A helical minibinder against single-stranded DNA-binding protein

The starting design was a 64-residue minibinder that laid its first and third helices across the strands of single-stranded DNA-binding protein and an adjoining loop.

Target sequence: MNSVQLMGNLARDPEIRFTKTGKAVARFTVACTRTYVPAGSQEQRELTDFIPCVAWGNLAESCGNNLAKGSRVFVEGRISVRSYETAEGQKRYVTEVVADFVGQTLGSDSRQFSAQPASPQQGPASSGSGFDGLGSDSDEEIPF

Starting binder sequence: SEEEEKAELVGFLQTYAEYFAKENGLEVDFDAIMKKLTGDNVEEMEKAMYKIMDELDDMAEAKN

Structure prediction before any mutation:
Amino acid sequence: MNSVQLMGNLARDPEIRFTKTGKAVARFTVACTRTYVPAGSQEQRELTDFIPCVAWGNLAESCGNNLAKGSRVFVEGRISVRSYETAEGQKRYVTEVVADFVGQTLGSDSRQFSAQPASPQQGPASSGSGFDGLGSDSDEEIPF
Amino acid sequence: SEEEEKAELVGFLQTYAEYFAKENGLEVDFDAIMKKLTGDNVEEMEKAMYKIMDELDDMAEAKN
Repeated sequence: MNSVQLMGNLARDPEIRFTKTGKAVARFTVACTRTYVPAGSQEQRELTDFIPCVAWGNLAESCGNNLAKGSRVFVEGRISVRSYETAEGQKRYVTEVVADFVGQTLGSDSRQFSAQPASPQQGPASSGSGFDGLGSDSDEEIPF
Repeated sequence: SEEEEKAELVGFLQTYAEYFAKENGLEVDFDAIMKKLTGDNVEEMEKAMYKIMDELDDMAEAKN
């Protein structure tokens, strides 16, 4: 049995391609974060694993249509381990999950993360225009 | 990192080729394919990857 289950957030927008026969393929990466307490410590730490995933067919098309960076997802599939040799003669192993099922969670804050660029404190109204000119003490050229 | 991005391209192409071979009933020489996947940077490797994917798609068309 080769079965893998993941839950996490997309590290970036899915990349989708259609083959010449019309079948879709999608690539995406799930950031899975866990906490632990190191030996000899009482403080929690976080560790994030970035798990590359591939989906095919209608599932891939659904991923491309419905998912974006930060989307919180559940993935069920199988692990694929491949090896190759680099130009320098080093053997490398590549691991990915071939998805059979992808579900988007509704109880997460993924929508909030998608809206993060709209934070007014970071100054979208002031960010792109003339504000790099800050250097004087009254360099608040707000009218423009 | 650049090395991680290159590894992702390699893994994806291998998975694409495996799926393609099973879907179309073709045998694919993975070692030969991986040797074609070269480039000085991620952008060049990605171009090579898509070219290889197009070649595989062409094989399926020729079979039909």

On binder helix 1, Phe12 rested on target Val25, Arg27 and Val54, Tyr16 on target Thr19, Val25 and Trp56, and Tyr19 on target Lys23 and Trp56. Binder Thr15 hydrogen bonded to target Glu96, while binder Glu18 and Glu23 paired with target Arg82 and Lys23, respectively. Helix 3 presented Asp54, Asp57 and Asp58 to target Arg17 and Lys20. All structures and effects on binding here were computed, and none was measured. Each variant was made from the working design, meaning the best up to that point.

Against the working design, the variant with Val10 to Tyr and Gln14 to Trp roughly tied on predicted affinity. The new rings on helix 1 kept the old neighbours, target Tyr84 and Arg82. A hydrogen bond to the backbone of target Ser83 disappeared, while binder Ala7 met target Val94. Neither change was kept.

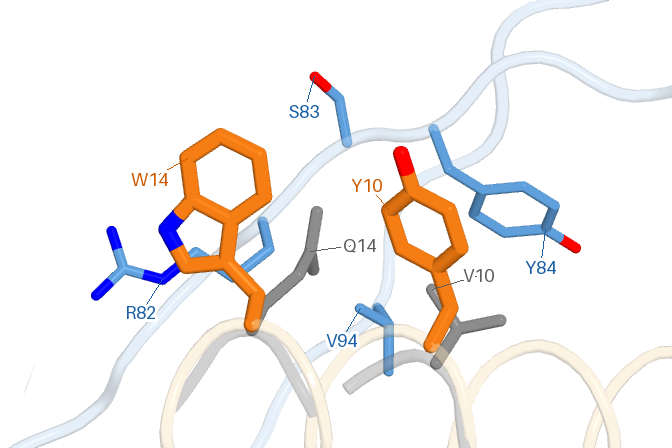
Gln14 to Trp and Val10 to Tyr, old side chains in gray and new in orange, with target Arg82, Ser83, Tyr84 and Val94 in blue. Here and below, any dashes link polar atoms that lie close in one sampled model; the text counts only contacts that most of the models share.

Predicted binding for Phe12 to Leu with Asp57 to Glu was weaker than for the working design. The complex had no reliable pose. Leucine may have covered target Val25, Arg27 and Val54 less well than the ring, or the longer acid may have fitted target Arg17 poorly.

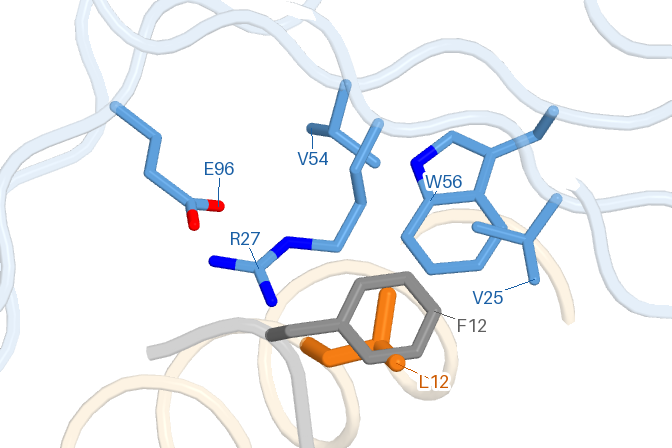
Phe12 to Leu among target Val25, Arg27, Val54, Trp56 and Glu96.

With Phe12 to Gln and Gln14 to Trp, modelled binding went down. The binder could not be placed with confidence. Since binder Trp14 had been tolerated earlier, suspicion fell on the polar glutamine at position 12, an unlikely match for the target's valines.

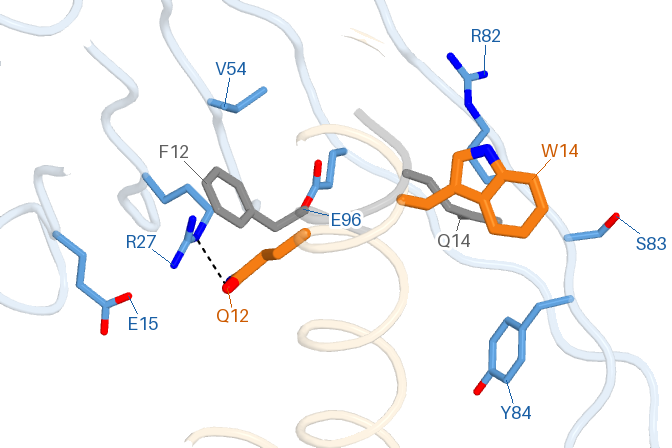
Phe12 to Gln and Gln14 to Trp, with target Arg27, Val54, Arg82 and Ser83.

Gln14 to Leu with Lys22 to Glu gave a binder predicted to be on par with the working design. Leucine lay against target Arg82 without the bond to target Ser83, and binder Met34 reached target Tyr84. Binder position 22 had no lasting contact with either charge. The starting design stayed in place.

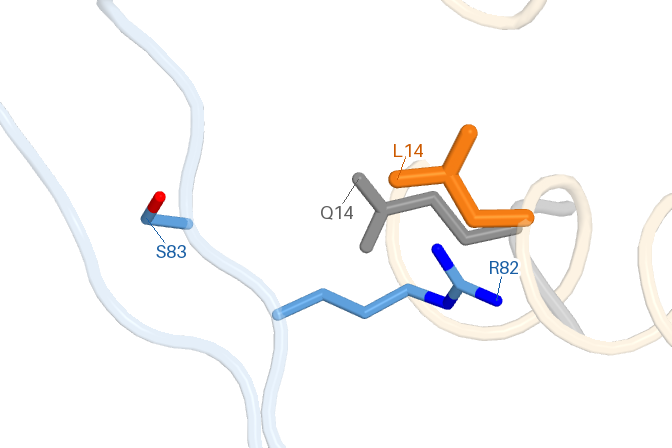
Gln14 to Leu beside target Arg82 and Ser83.

When the binder took Tyr16 to Glu and Glu23 to Gln, its computed affinity fell. No dependable pose emerged. The pair replaced a ring that had covered target Val25 and Trp56 with an acid, and neutralized the partner of target Lys23; either could have been costly.

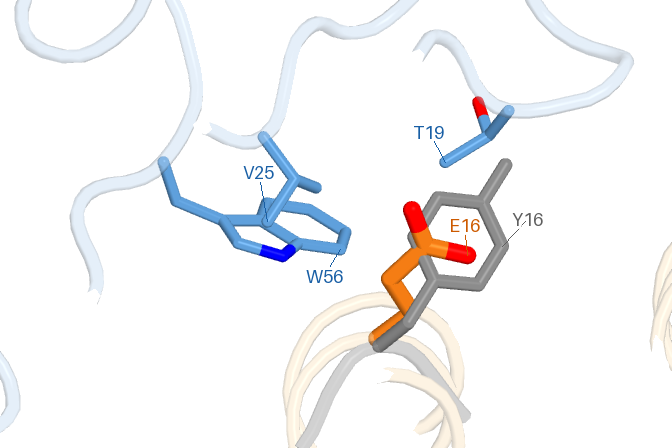
Tyr16 to Glu with target Thr19, Val25 and Trp56.

The variant with Tyr19 to Gln and Asp57 to Gln lost to the working design on predicted affinity. Its placement was uncertain, but amides would presumably reproduce neither the ring's packing on target Trp56 nor the aspartate's salt bridge to target Arg17.

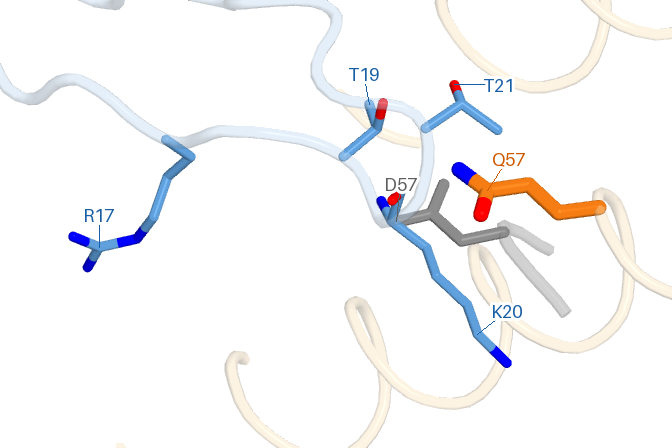
Asp57 to Gln near target Arg17, Thr19, Lys20 and Thr21.

Computed binding strength for Leu9 to Met with Asp57 to Lys was lower than for the working design. Binder Leu9 had only grazed target Arg27, whereas position 57 faced target Arg17 and Lys20. Repulsion of the new lysine was plausible, though there was no trustworthy pose to confirm it.

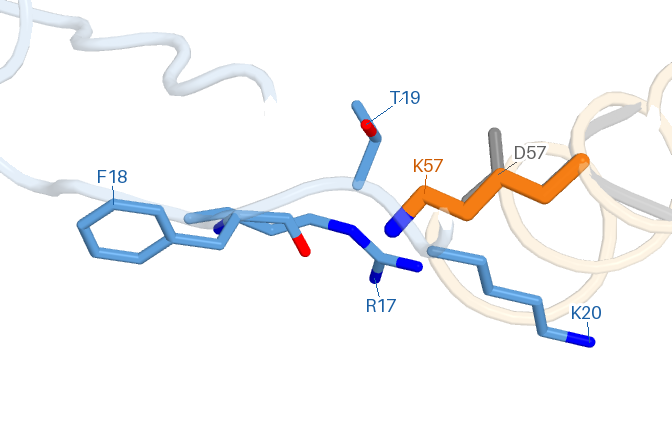
Asp57 to Lys, laid onto the earlier design's pose, with target Arg17, Phe18, Thr19 and Lys20.

With Glu18 to Asp and Tyr19 to Val, predicted binding stayed about where it was. The shorter acid gave up its salt bridge to target Arg82, and valine kept contact with target Trp56 but not Lys23. Neither that bridge nor the full ring appeared essential, but the changes were not carried forward.

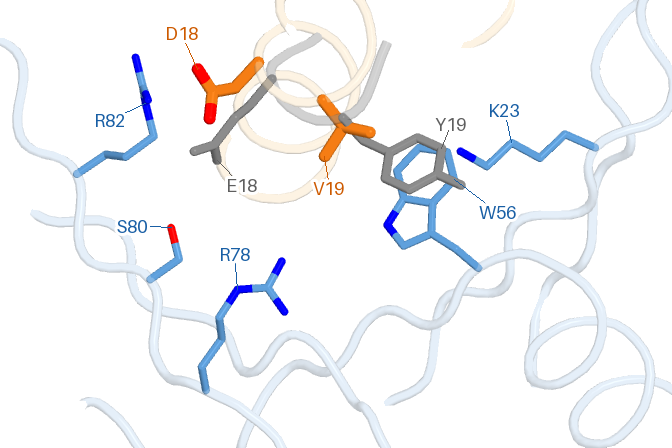
Tyr19 to Val and Glu18 to Asp, with target Lys23, Trp56 and Arg82.

Val10 to Ile with Asn24 to Tyr made a binder predicted to be better than the working design. Isoleucine stayed on target Tyr84. Late in helix 1, where asparagine had made no stable contact, tyrosine packed against and hydrogen bonded to Thr21 in the target loop, and binder Phe20 settled on target Thr19. Either change could have contributed, and both entered the working design.

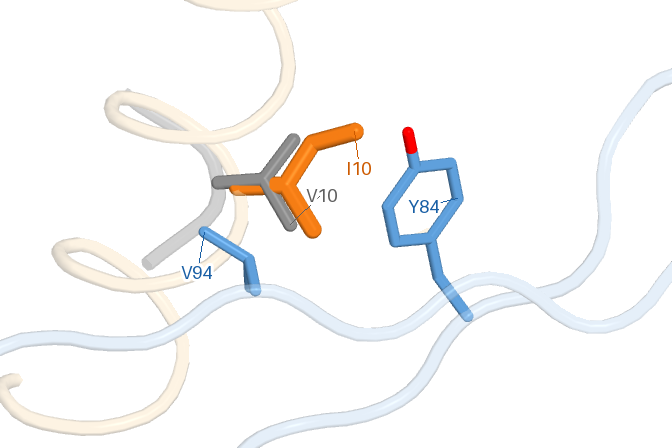
Val10 to Ile beside target Tyr84 and Val94.

Phe12 to Gly and Glu18 to Met came next, and expected affinity fell sharply. No convincing pose was found. Losing the bridge to target Arg82 had been tolerated before, so the likelier cause was glycine, which removed the ring from the target's valine patch and may have loosened the helix.

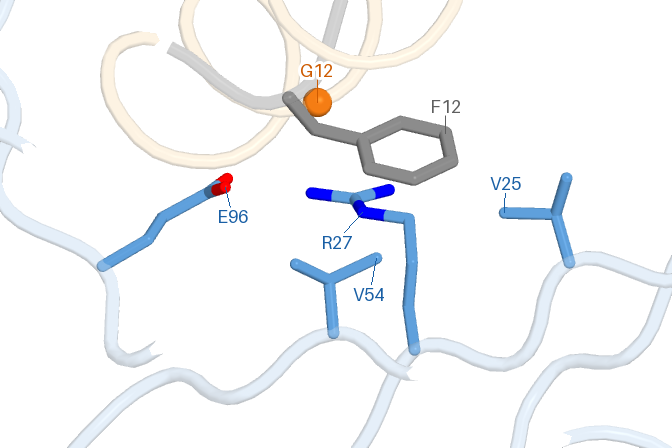
Phe12 to Gly with target Val25, Arg27, Val54 and Glu96.

Against the working design, Tyr19 to Ser with Asp57 to Asn lost heavily on predicted affinity. The binding geometry was unresolved. Asparagine has roughly aspartate's shape without the charge that suited target Arg17, and serine offers little surface to target Trp56, so both may have mattered.

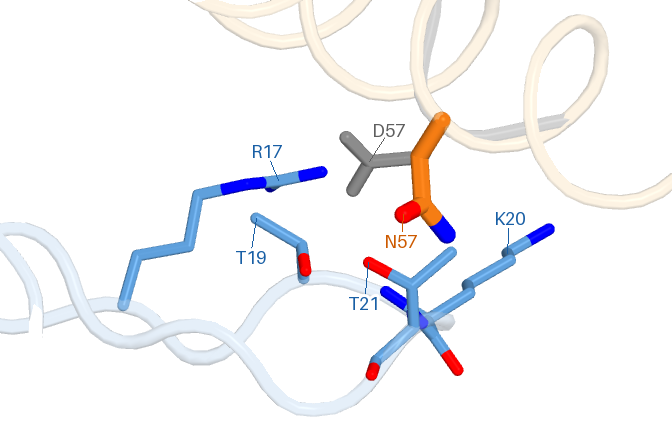
Asp57 to Asn, superimposed on the earlier design's pose, with target Arg17, Thr19, Lys20 and Thr21.

Modelled binding for Tyr24 to Leu with Asn64 to Ala seemed level with the working design. Leucine let go of target Thr21, and the binder's terminal residue no longer brushed it. That argued against the tyrosine's hydrogen bond alone explaining the earlier gain. The working design retained Tyr24 and Asn64.

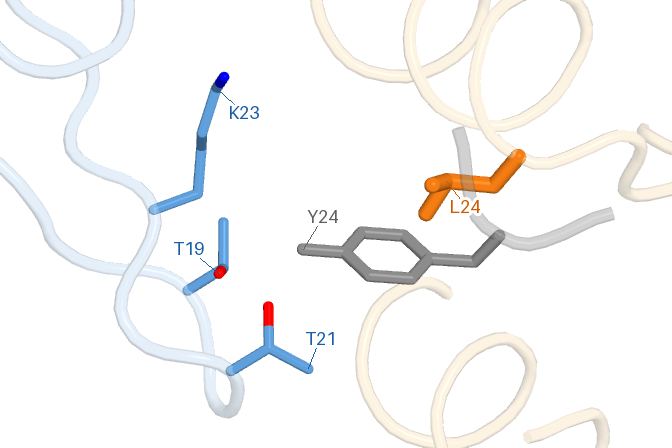
Tyr24 to Leu near target Thr19, Thr21 and Lys23.

With Tyr24 to Ser and Asp57 to Tyr, predicted binding went far down. The model could not settle on a pose. The contact with target Thr21 had just looked dispensable, which pointed toward position 57, where a bulky neutral ring replaced the acid beside target Arg17 and Lys20.

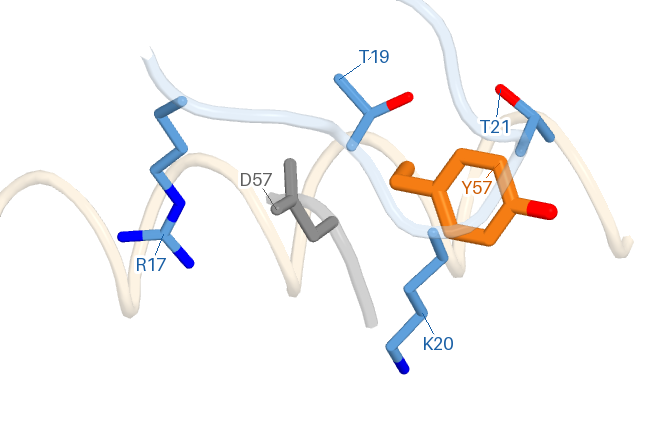
Asp57 to Tyr with target Arg17, Thr19, Lys20 and Thr21.

Glu8 to Met with Asp57 to Ala gave a binder expected to be much poorer than the working design. Binder Glu8 had leaned on target Pro52, and alanine could not pair with target Arg17. With no credible pose, the two effects could not be separated.

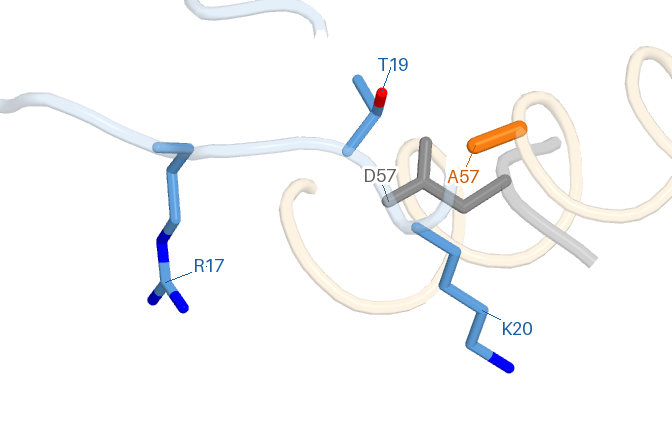
Asp57 to Ala beside target Arg17, Thr19 and Lys20.

When the binder took Gln14 to Leu and Tyr19 to Val, its computed affinity held about steady. Leucine only skimmed target Arg82, Ser83 and Tyr84, while valine stayed on target Trp56. Binder Glu23 regained its bridge to target Lys23 and binder Tyr16 left target Thr19, perhaps an even trade. Neither change was adopted here.

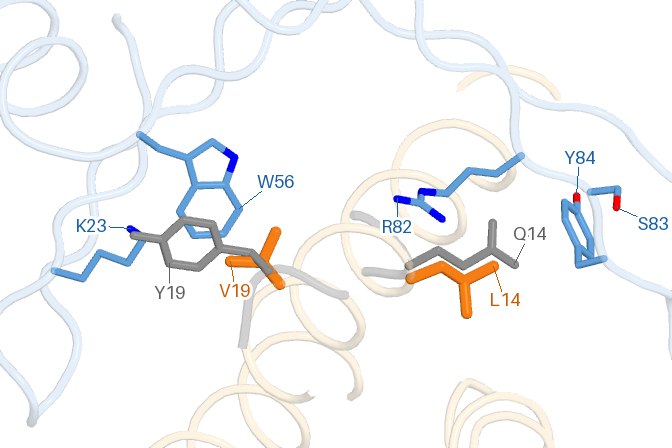
Gln14 to Leu and Tyr19 to Val, with target Lys23, Trp56, Arg82, Ser83 and Tyr84.

The variant with Glu18 to Lys and Asp58 to Ser lost to the working design on predicted affinity. It removed the acids paired with target Arg82 and Lys20 and introduced a positive charge near the former. The pose was doubtful, leaving charge mismatch as an inference.

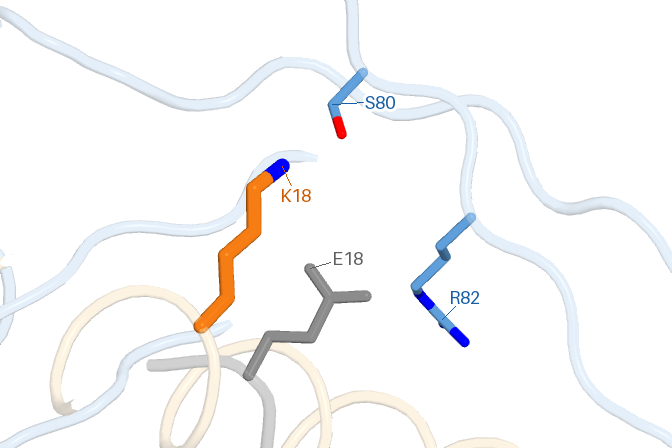
Glu18 to Lys near target Ser80 and Arg82.

Predicted binding for Gln14 to Leu with Met53 to Leu was far stronger than for the working design. The leucines kept the old packing partners, target Arg82 and Arg17. Binder Phe12 gained a backbone hydrogen bond to target Glu96, binder Tyr16 reached target Arg17, and binder Glu23 bridged to target Lys23 as binder Tyr19 drew away from it. Leu14 had appeared only in ties before, suggesting that Leu53 on helix 3, or the combination, seated the helices better. The leucines' own contacts did not explain so large a gain. Both were carried forward.

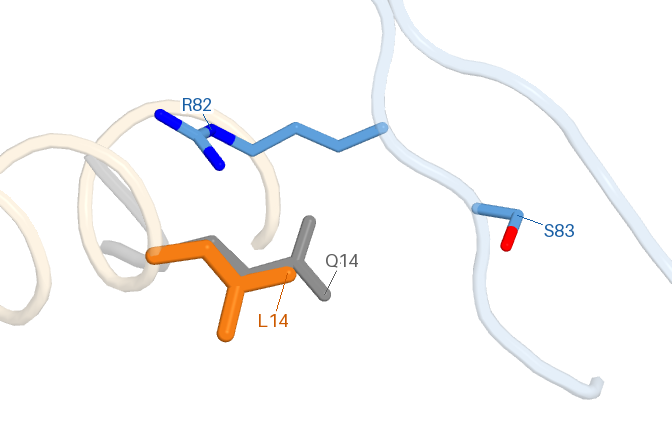
Gln14 to Leu with target Arg82 and Ser83.

Glu4 to Phe with Glu61 to Leu produced a binder predicted to be better than the working design. Early in helix 1, where glutamate had found no steady partner, phenylalanine met target Phe50. On helix 3, leucine extended the contact with target Lys20 to Thr21. Binder Glu8 and Tyr19 also gained hydrogen bonds to target Thr29 and Lys23, respectively. Added nonpolar packing at the margins probably helped, and both changes were kept.

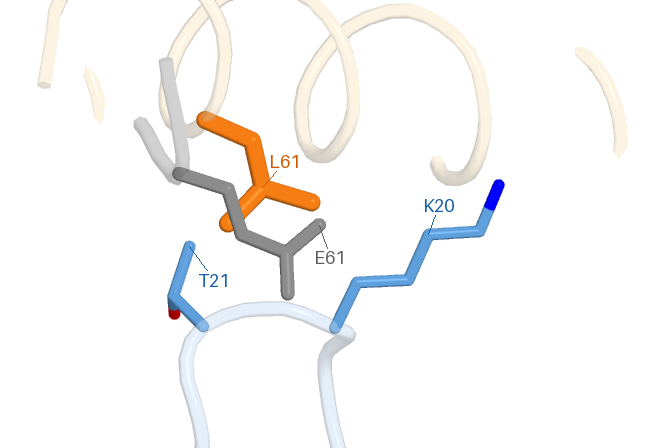
Glu61 to Leu beside target Lys20 and Thr21.

Tyr19 to Arg with Glu46 to Lys sent modelled affinity steeply down. Arginine still lay on target Trp56, but lost the hydrogen bond to target Lys23 and approached the like charge of target Arg78. Binder Tyr16 also lost its hold on target Arg17. Removing binder Glu46 from beside target Glu15, and a new bridge from binder Glu5 to target Arg12, apparently could not compensate.

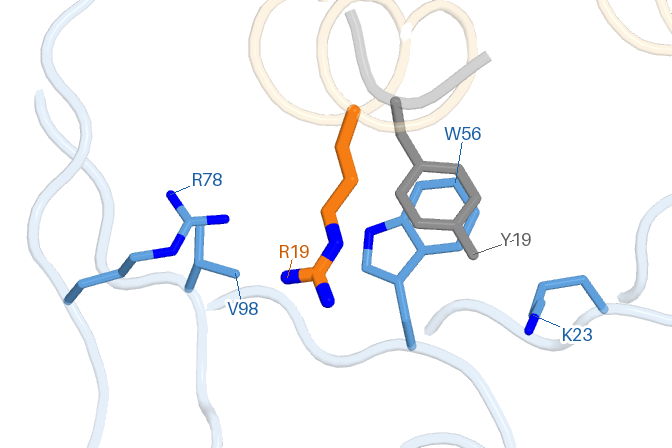
Arginine in place of Tyr19, among target Lys23, Trp56, Arg78 and Val98.

The best design overall carried Glu4 to Phe, Val10 to Ile, Gln14 to Leu, Asn24 to Tyr, Met53 to Leu and Glu61 to Leu. It was predicted to bind far better than the start, with a confidently modelled interface.

Final binder sequence: SEEFEKAELIGFLLTYAEYFAKEYGLEVDFDAIMKKLTGDNVEEMEKAMYKILDELDDMALAKN

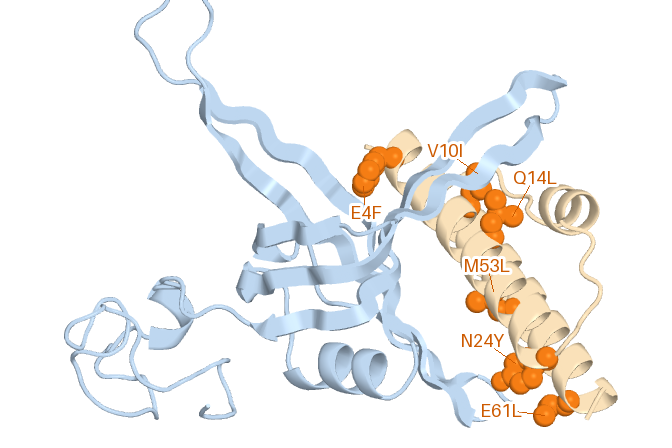
The whole final complex, with the target pale blue, the binder pale orange and side chains that differ from the start as orange spheres.

The predictions favored an aromatic centre on helix 1, with binder Phe12 over target Val25, Arg27 and Val54, and binder Tyr16 against target Val25 and Trp56. They also favored short acids on helix 3 facing target Arg17 and Lys20. Every variant that replaced binder Phe12 or Asp57 fared worse, even with leucine at 12 or glutamate at 57, although each carried a second change. Binder Thr15 and Asp54 kept their polar contacts but were never varied.

Around that centre, the favored binder had nonpolar side chains at 4, 10, 14, 53 and 61, lying on the target's rings or along its arginines and lysines, whose long stems can offer packing surface. Binder position 19 accepted tyrosine or valine against target Trp56, position 24 tyrosine or leucine, and position 18 either acid. The predictions argued against stripping the central rings, neutralizing the helix 3 aspartates at 57 and 58, or putting a positive charge at binder positions 18, 19 or 57, where the target already presented its own.